Editing a helical minibinder against an Lrp/AsnC family transcriptional regulator

The starting design was an 81-residue minibinder that laid two helices against an Lrp/AsnC family transcriptional regulator. All structures and binding effects described here were computed, and none was measured.

Target sequence: MLDSKDKKIMEILQQDASITIRALADRIELTQTPCRERMITLTQNNYMRGPVMLLNKNKLNLHITTFVMIKMCDHYHERNEKLIAEITRMPEVIEFHRTTGICDYVMQVVASDMQHYADIYAHMVKHAGEHCSITTSLSLLELKSTTHLPLSNIG

Starting binder sequence: DDERRRRRERQELLEELDEFIKRKQKFARRYKAAERRADSSSDSSDSEDDEAELEYLEKELERFAKEGDRLFKRLRRAFAR

The predicted pose of the binder on its target:
Amino acid sequence: MLDSKDKKIMEILQQDASITIRALADRIELTQTPCRERMITLTQNNYMRGPVMLLNKNKLNLHITTFVMIKMCDHYHERNEKLIAEITRMPEVIEFHRTTGICDYVMQVVASDMQHYADIYAHMVKHAGEHCSITTSLSLLELKSTTHLPLSNIG
Amino acid sequence: DDERRRRRERQELLEELDEFIKRKQKFARRYKAAERRADSSSDSSDSEDDEAELEYLEKELERFAKEGDRLFKRLRRAFAR
């Protein structure tokens, strides 16, 4: 079971995983040994994994972010399986969801230029067929993007 | 022949879209810089200038959205059969 110190560890680490054990322990009012033991337990129980580095898309020449919605005109099982498999294999697709609402699928795509995006788009059209609606929304301005999860209300 | 024409039209559209992306990138950098200045300014004179800049940029954002809508509509049509 998570306690308040476990939640505080996770809150701090999701903001800055490079924090030293000493600094982390001080902030949660523990010594280093029990702090380390809690971190090991949280990882072993799959509450957290990592660390990983977050990359800067703009500095890496990934200037295009699109949100793509697919509405299937029919739900022919074989076509849907092929579409899902092809999209899932694309490294440019960083989120892919089956959704409720006005569309069947929503995804987030990153690309370096419009030729790159056009190739991704053409690939989707090829597998979705003419009986599907594909809508692209280009991100003009990224107003918020975070990996942080809200932890104040868990528990 | 028709294939060559479609390929040329797609290439021209992609060039227009890439120029649009470059302009959007410059705009986004300008917007983020103006946002940071407005957040950090404590001088009331600078604060009014910073807020006016953001209002101008928000109007420009609407123009970008309309242009983007037209270009991506053309992209959708260019790949329809």

On the binder's first helix, Leu14, Leu17, Asp18 and Ile21 gathered around target Met114, while Phe20, Lys24 and Tyr31 followed the target strand and loop from Leu138 to Leu141. On the second helix, Phe72 bridged target Met114 and that strand, and Leu75 and Phe79 rested on the target helix bearing Tyr117 and Tyr121. Each trial edited the parent sequence, meaning the best binder so far.

In trial 1, Leu14→Phe with Phe64→Leu underperformed in silico. The ring at position 14 kept target Gln115 and Ala118 but lost Met114, suggesting a poorer fit than leucine. Binder position 64 only grazed target Leu140 with either side chain.

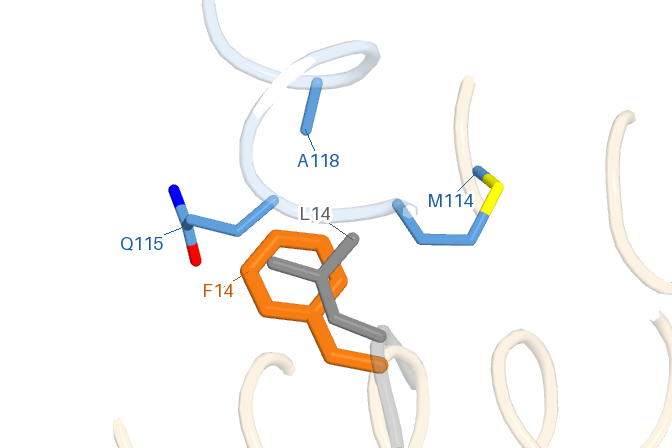
Leu14→Phe beside target Met114, Gln115 and Ala118, with the old side chain gray, the new one orange and target residues blue. The close-ups each come from a single predicted structure, whose polar contacts are dashed; the discussion ignores those that don't recur across predictions.

Trial 2, Leu17→Ala with Ala28→Lys, was predicted to weaken binding. Lys28 gained a hydrogen bond to target Asn58 and leaned on Leu141, while Ala17 still met target Met114. Binder Phe20, Leu75 and Phe79 all lost some packing, however, which may have outweighed the new bond.

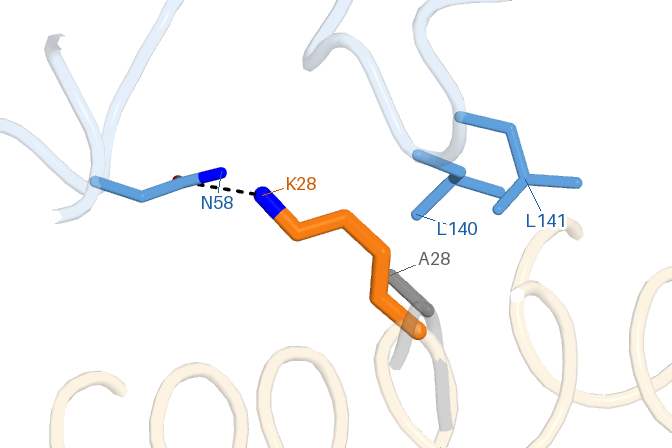
Ala28→Lys with target Asn58, Leu140 and Leu141.

Trial 3 paired Asp18→Asn with Gln25→Asn and outperformed the parent sequence in silico, so both edits were kept. Asn18 preserved the hydrogen bond to the backbone of target Met114, whereas the shorter Asn25 gave up the bond to target His63. The benefit may have arisen nearby, where binder Lys24 now bonded to the target's Ser139 backbone and binder Lys32 reached Leu141.

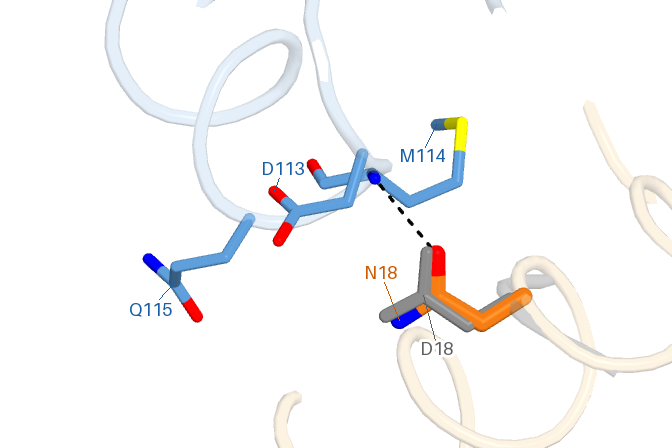
Asp18→Asn with target Asp113, Met114 and Gln115.

Leu14→Thr and Arg76→Asn, in trial 4, weakened predicted binding. Thr14 retained target Met114 and Gln115 but not Ala118, and Asn76 replaced packing against target Tyr121 with a hydrogen bond. A hydroxyl beside the nonpolar methionine could have been costly, though either edit might have been responsible.

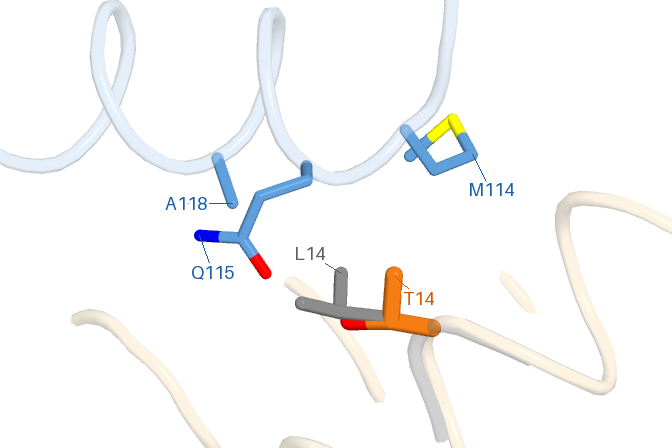
Leu14→Thr with target Met114, Gln115 and Ala118.

Trial 5 introduced Leu14→Tyr and Phe64→Arg, and it underperformed in silico. Like phenylalanine earlier, Tyr14 lost target Met114, again suggesting that a ring fitted poorly there. Arg64 stayed peripheral. Binder Ile21 also left Met114 and Lys24 lost its backbone bond, losses that new contacts from binder Asn18 and Phe79 apparently did not offset.

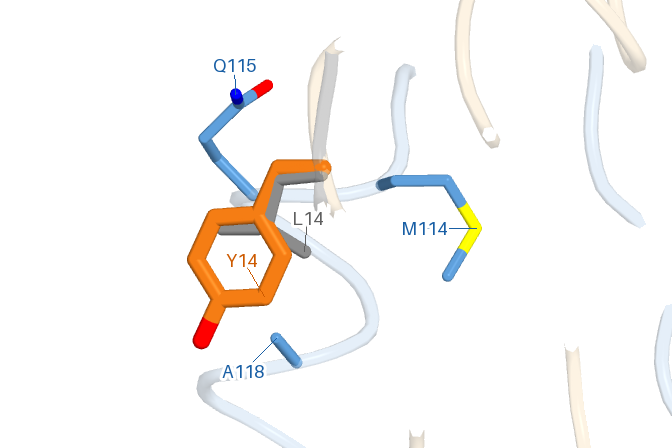
Leu14→Tyr with target Met114, Gln115 and Ala118.

In trial 6, Arg76→His with Ala78→Leu left predicted binding about the same, and neither was kept. His76 added packing against target Thr135 and Thr136 and hydrogen bonded to the latter, while Leu78 stayed off the interface. Binder Leu14 lost target Ala118, perhaps cancelling any gain.

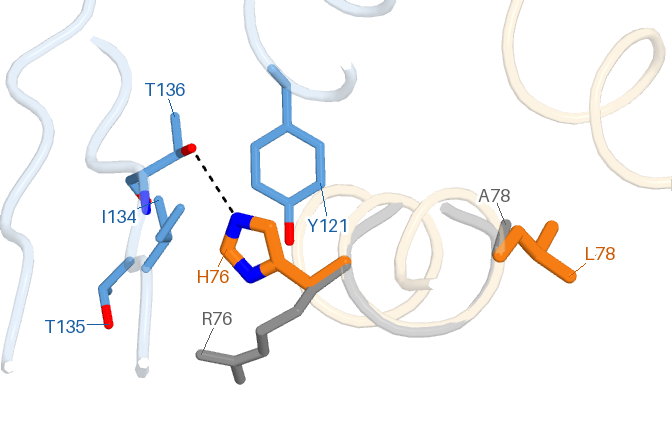
Arg76→His and Ala78→Leu with target Tyr121, Ile134, Thr135 and Thr136.

Trial 7 combined Asn18→Ala, Lys24→Phe and Phe79→Met, and underperformed by a wide margin in silico. The variant could not be placed reliably on the target. The edits removed side chains that had bonded to the target backbone at Met114 and Ser139, along with the ring against target Ala118 and Tyr121, and any of these could have mattered.

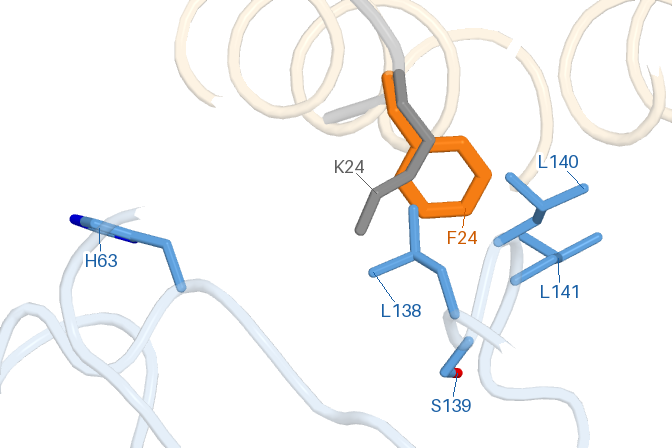
Lys24→Phe, overlaid on the parent sequence's pose, with target His63 and Leu138 through Leu141.

Trial 8, Leu14→Val with Leu75→Phe, was predicted to strengthen binding and became the parent sequence. Leu75 had rested only on target Tyr117, but Phe75 spread across Met114, Tyr117, Ala118 and Tyr121, plausibly filling a hydrophobic patch that leucine had left partly open. Val14 held on to target Met114 and Gln115, and binder Asn25 formed a hydrogen bond to the target's His63 backbone.

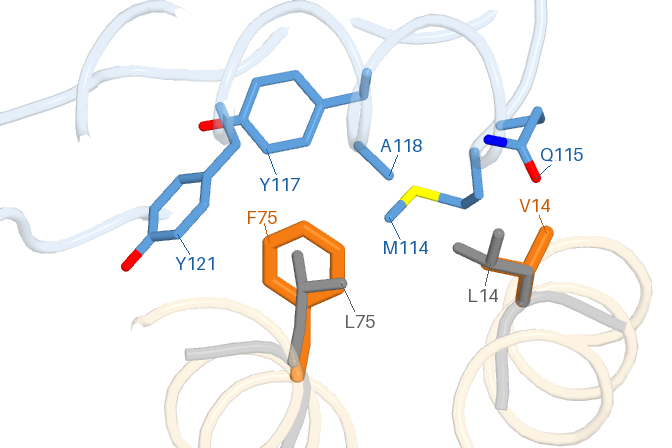
Leu75→Phe and Leu14→Val with target Met114, Gln115, Tyr117, Ala118 and Tyr121.

Leu57→Ile, Leu61→Phe and Arg76→Glu made no clear difference in silico in trial 9 and were set aside. Glu76 lay against target Tyr121 and bonded to the Thr136 backbone, where arginine had made only glancing contact. Phe61 met the same target leucines as before, and Ile57 remained out of contact. Binder Phe64 gained target Leu140 as binder Phe20 lost it.

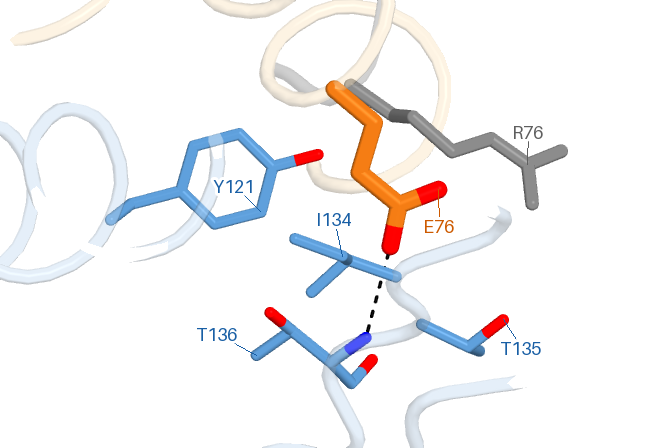
Arg76→Glu with target Tyr121, Ile134, Thr135 and Thr136.

In trial 10, Phe20→Met with Phe75→His was predicted to weaken binding greatly. Met20 kept target Leu138 but lost Leu140, and His75 kept the target tyrosines but lost Met114 and Ala118. The smaller, more polar histidine was probably a poor match for that patch, although the edit at 20 and the loss of binder Asn25's bond may have contributed.

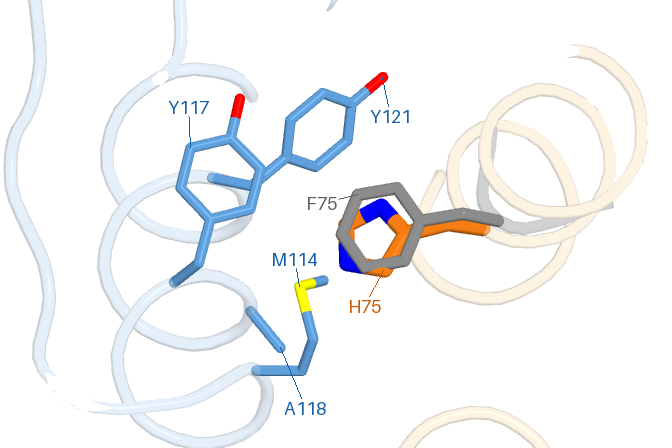
Phe75→His with target Met114, Tyr117, Ala118 and Tyr121.

Trial 11 brought Val14→Gln and Phe79→Val, which together underperformed sharply in silico. Gln14 hydrogen bonded to target Gln115 but left Met114, and Val79 traded target Ala118 for Ala122 while staying on Tyr121. A polar bond seemed a poor exchange for nonpolar cover along this helix.

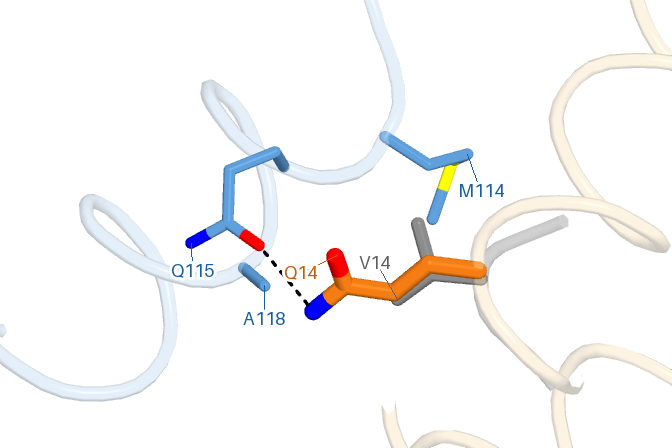
Val14→Gln with target Met114, Gln115 and Ala118.

With Leu61→Met, Phe72→Val and Phe75→Tyr, trial 12 fell far below the parent sequence in silico. No dependable binding arrangement emerged, so the new contacts were unknown. Valine may have been too short to span target Met114, Thr136 and Leu138 as Phe72 had, or the Tyr75 hydroxyl may have been hard to bury.

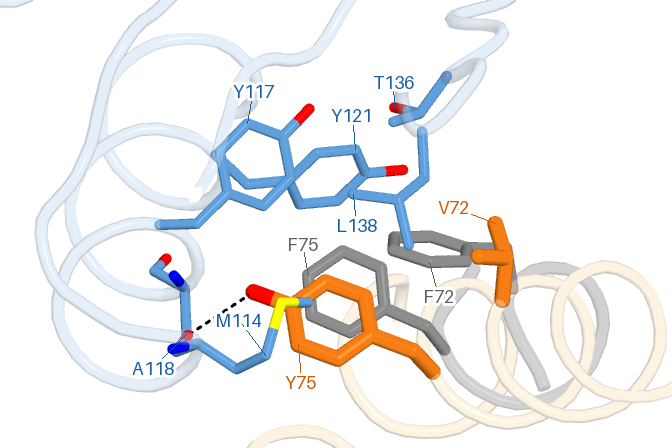
Phe75→Tyr and Phe72→Val with target Met114, Tyr117, Ala118, Tyr121, Thr136 and Leu138.

Trial 13 combined Glu58→Asn, Gly68→Ala and Arg76→Glu; it outperformed the parent sequence in silico and replaced it. Glu76 again met target Tyr121 and bonded to the Thr136 backbone, Ala68 brushed target Leu138 and Leu140, and binder Ile21 returned to Met114. Binder Asn58 made no lasting contact. Since the same glutamate had brought no net gain in trial 9, the accompanying edits probably mattered, perhaps because alanine steadies a helix better than glycine.

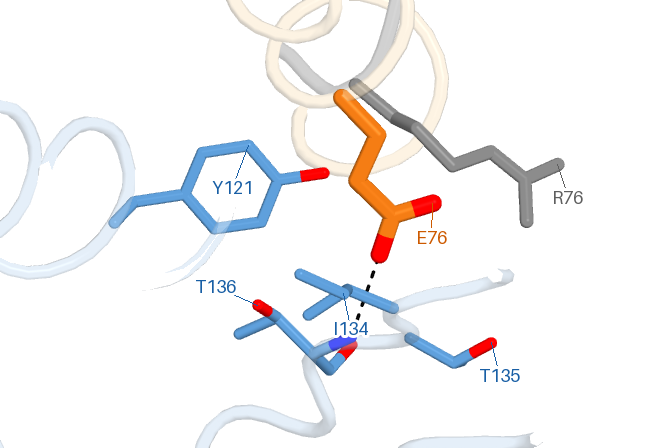
Arg76→Glu beside target Tyr121, Ile134, Thr135 and Thr136.

Lys24→His, Glu76→Arg and Phe79→Tyr, in trial 14, weakened predicted binding severely. Arg76 lost the bond to target Thr136, His24 bonded to the target backbone at Leu140 instead of Ser139, and Tyr79 kept phenylalanine's partners. Binder Ile21, Asn25 and Lys32 also lost contacts, so the damage appeared to be spread across the interface.

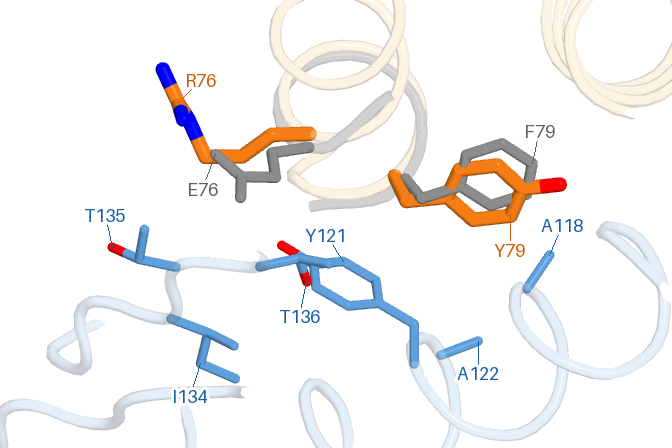
Phe79→Tyr and Glu76→Arg with target Ala118, Tyr121, Ala122 and Ile134 through Thr136.

Trial 15, Val14→Leu with Phe75→Val, underperformed in silico. Leu14 touched the same target residues as valine, but Val75 only skimmed target Met114 and Tyr121 and lost Tyr117 and Ala118. The missing ring was therefore the likelier cause.

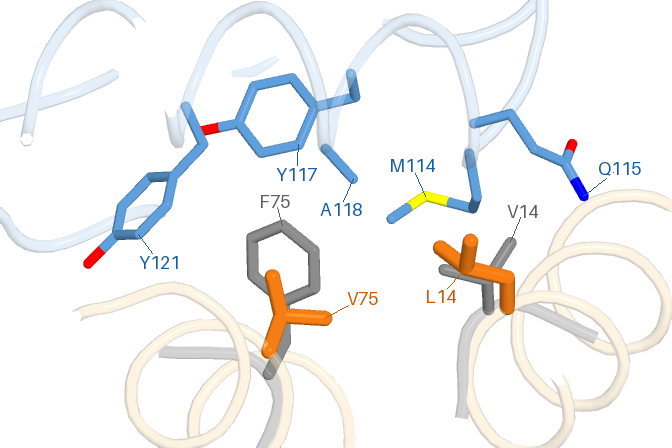
Val14→Leu and Phe75→Val with target Met114, Gln115, Tyr117, Ala118 and Tyr121.

In trial 16, Asp2→Ala and Glu15→Val had little effect on predicted binding and were not retained. Neither position engaged the target consistently, before or after the edits.

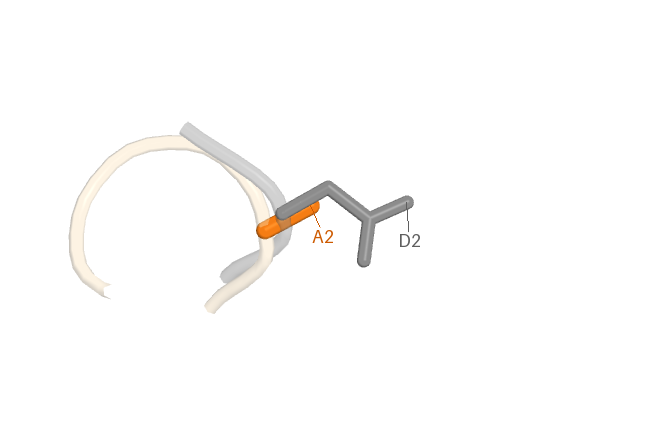
Asp2→Ala, with no target residue near enough to draw.

Trial 17, with Asn18→Asp, Phe64→Tyr and Glu76→Asp, roughly matched the parent sequence in silico and did not replace it. Asp18 kept the bond to target Met114, Tyr64 remained at the fringe of target Leu140, and Asp76 preserved the bond to the target's Thr136 backbone. Its additional hydrogen bonds to target Tyr121 and Thr136 brought no evident net benefit.

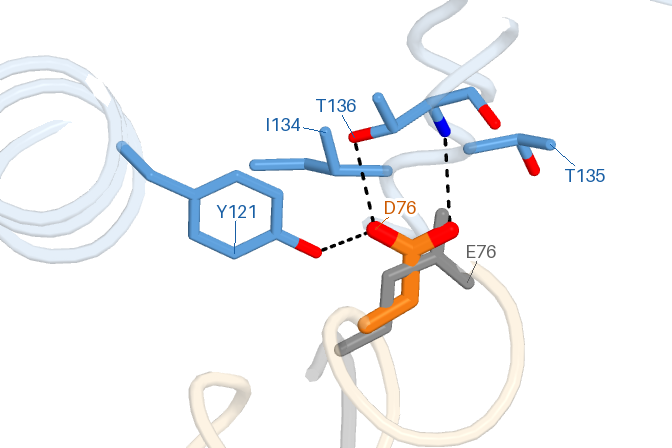
Glu76→Asp with target Tyr121, Ile134, Thr135 and Thr136.

The best design came from trial 13 and far outperformed the start in silico, with a confidently predicted interface. It carried Leu14→Val, Asp18→Asn, Gln25→Asn, Glu58→Asn, Gly68→Ala, Leu75→Phe and Arg76→Glu.

Final binder sequence: DDERRRRRERQELVEELNEFIKRKNKFARRYKAAERRADSSSDSSDSEDDEAELEYLNKELERFAKEADRLFKRFERAFAR

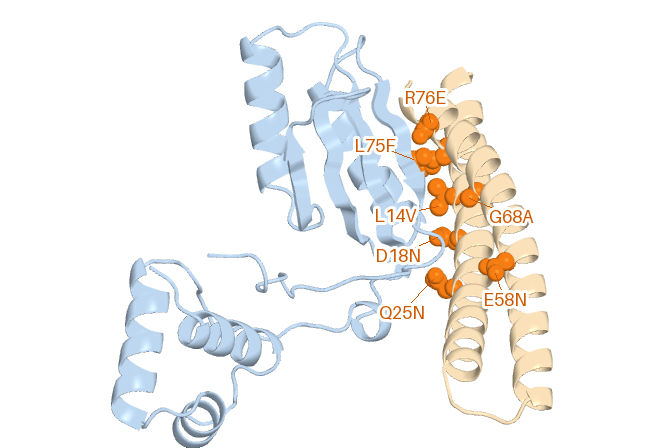
The final complex, with the target pale blue, the binder pale orange and side chains that differ from the start as orange spheres.

The predictions favored a binder that covered the target's hydrophobic surface from Met114 and Tyr121 across to Leu138 and Leu140. Phenylalanines at binder positions 20, 72, 75 and 79 supplied much of that cover, supported by Leu17, Ile21, Leu61 and an aliphatic valine or leucine at 14. Around them, the favored hydrogen bonds went to the target backbone: from Asn or Asp at 18 to Met114, Lys24 to Ser139, Asn25 to His63, and Glu or Asp at 76 to Thr136. Because edits always came in groups, each positional preference remained an inference. With that caution, the predictions argued against aromatic or polar residues at 14, against smaller or more polar replacements for those phenylalanines, and against adding hydrogen bonds at the expense of packing.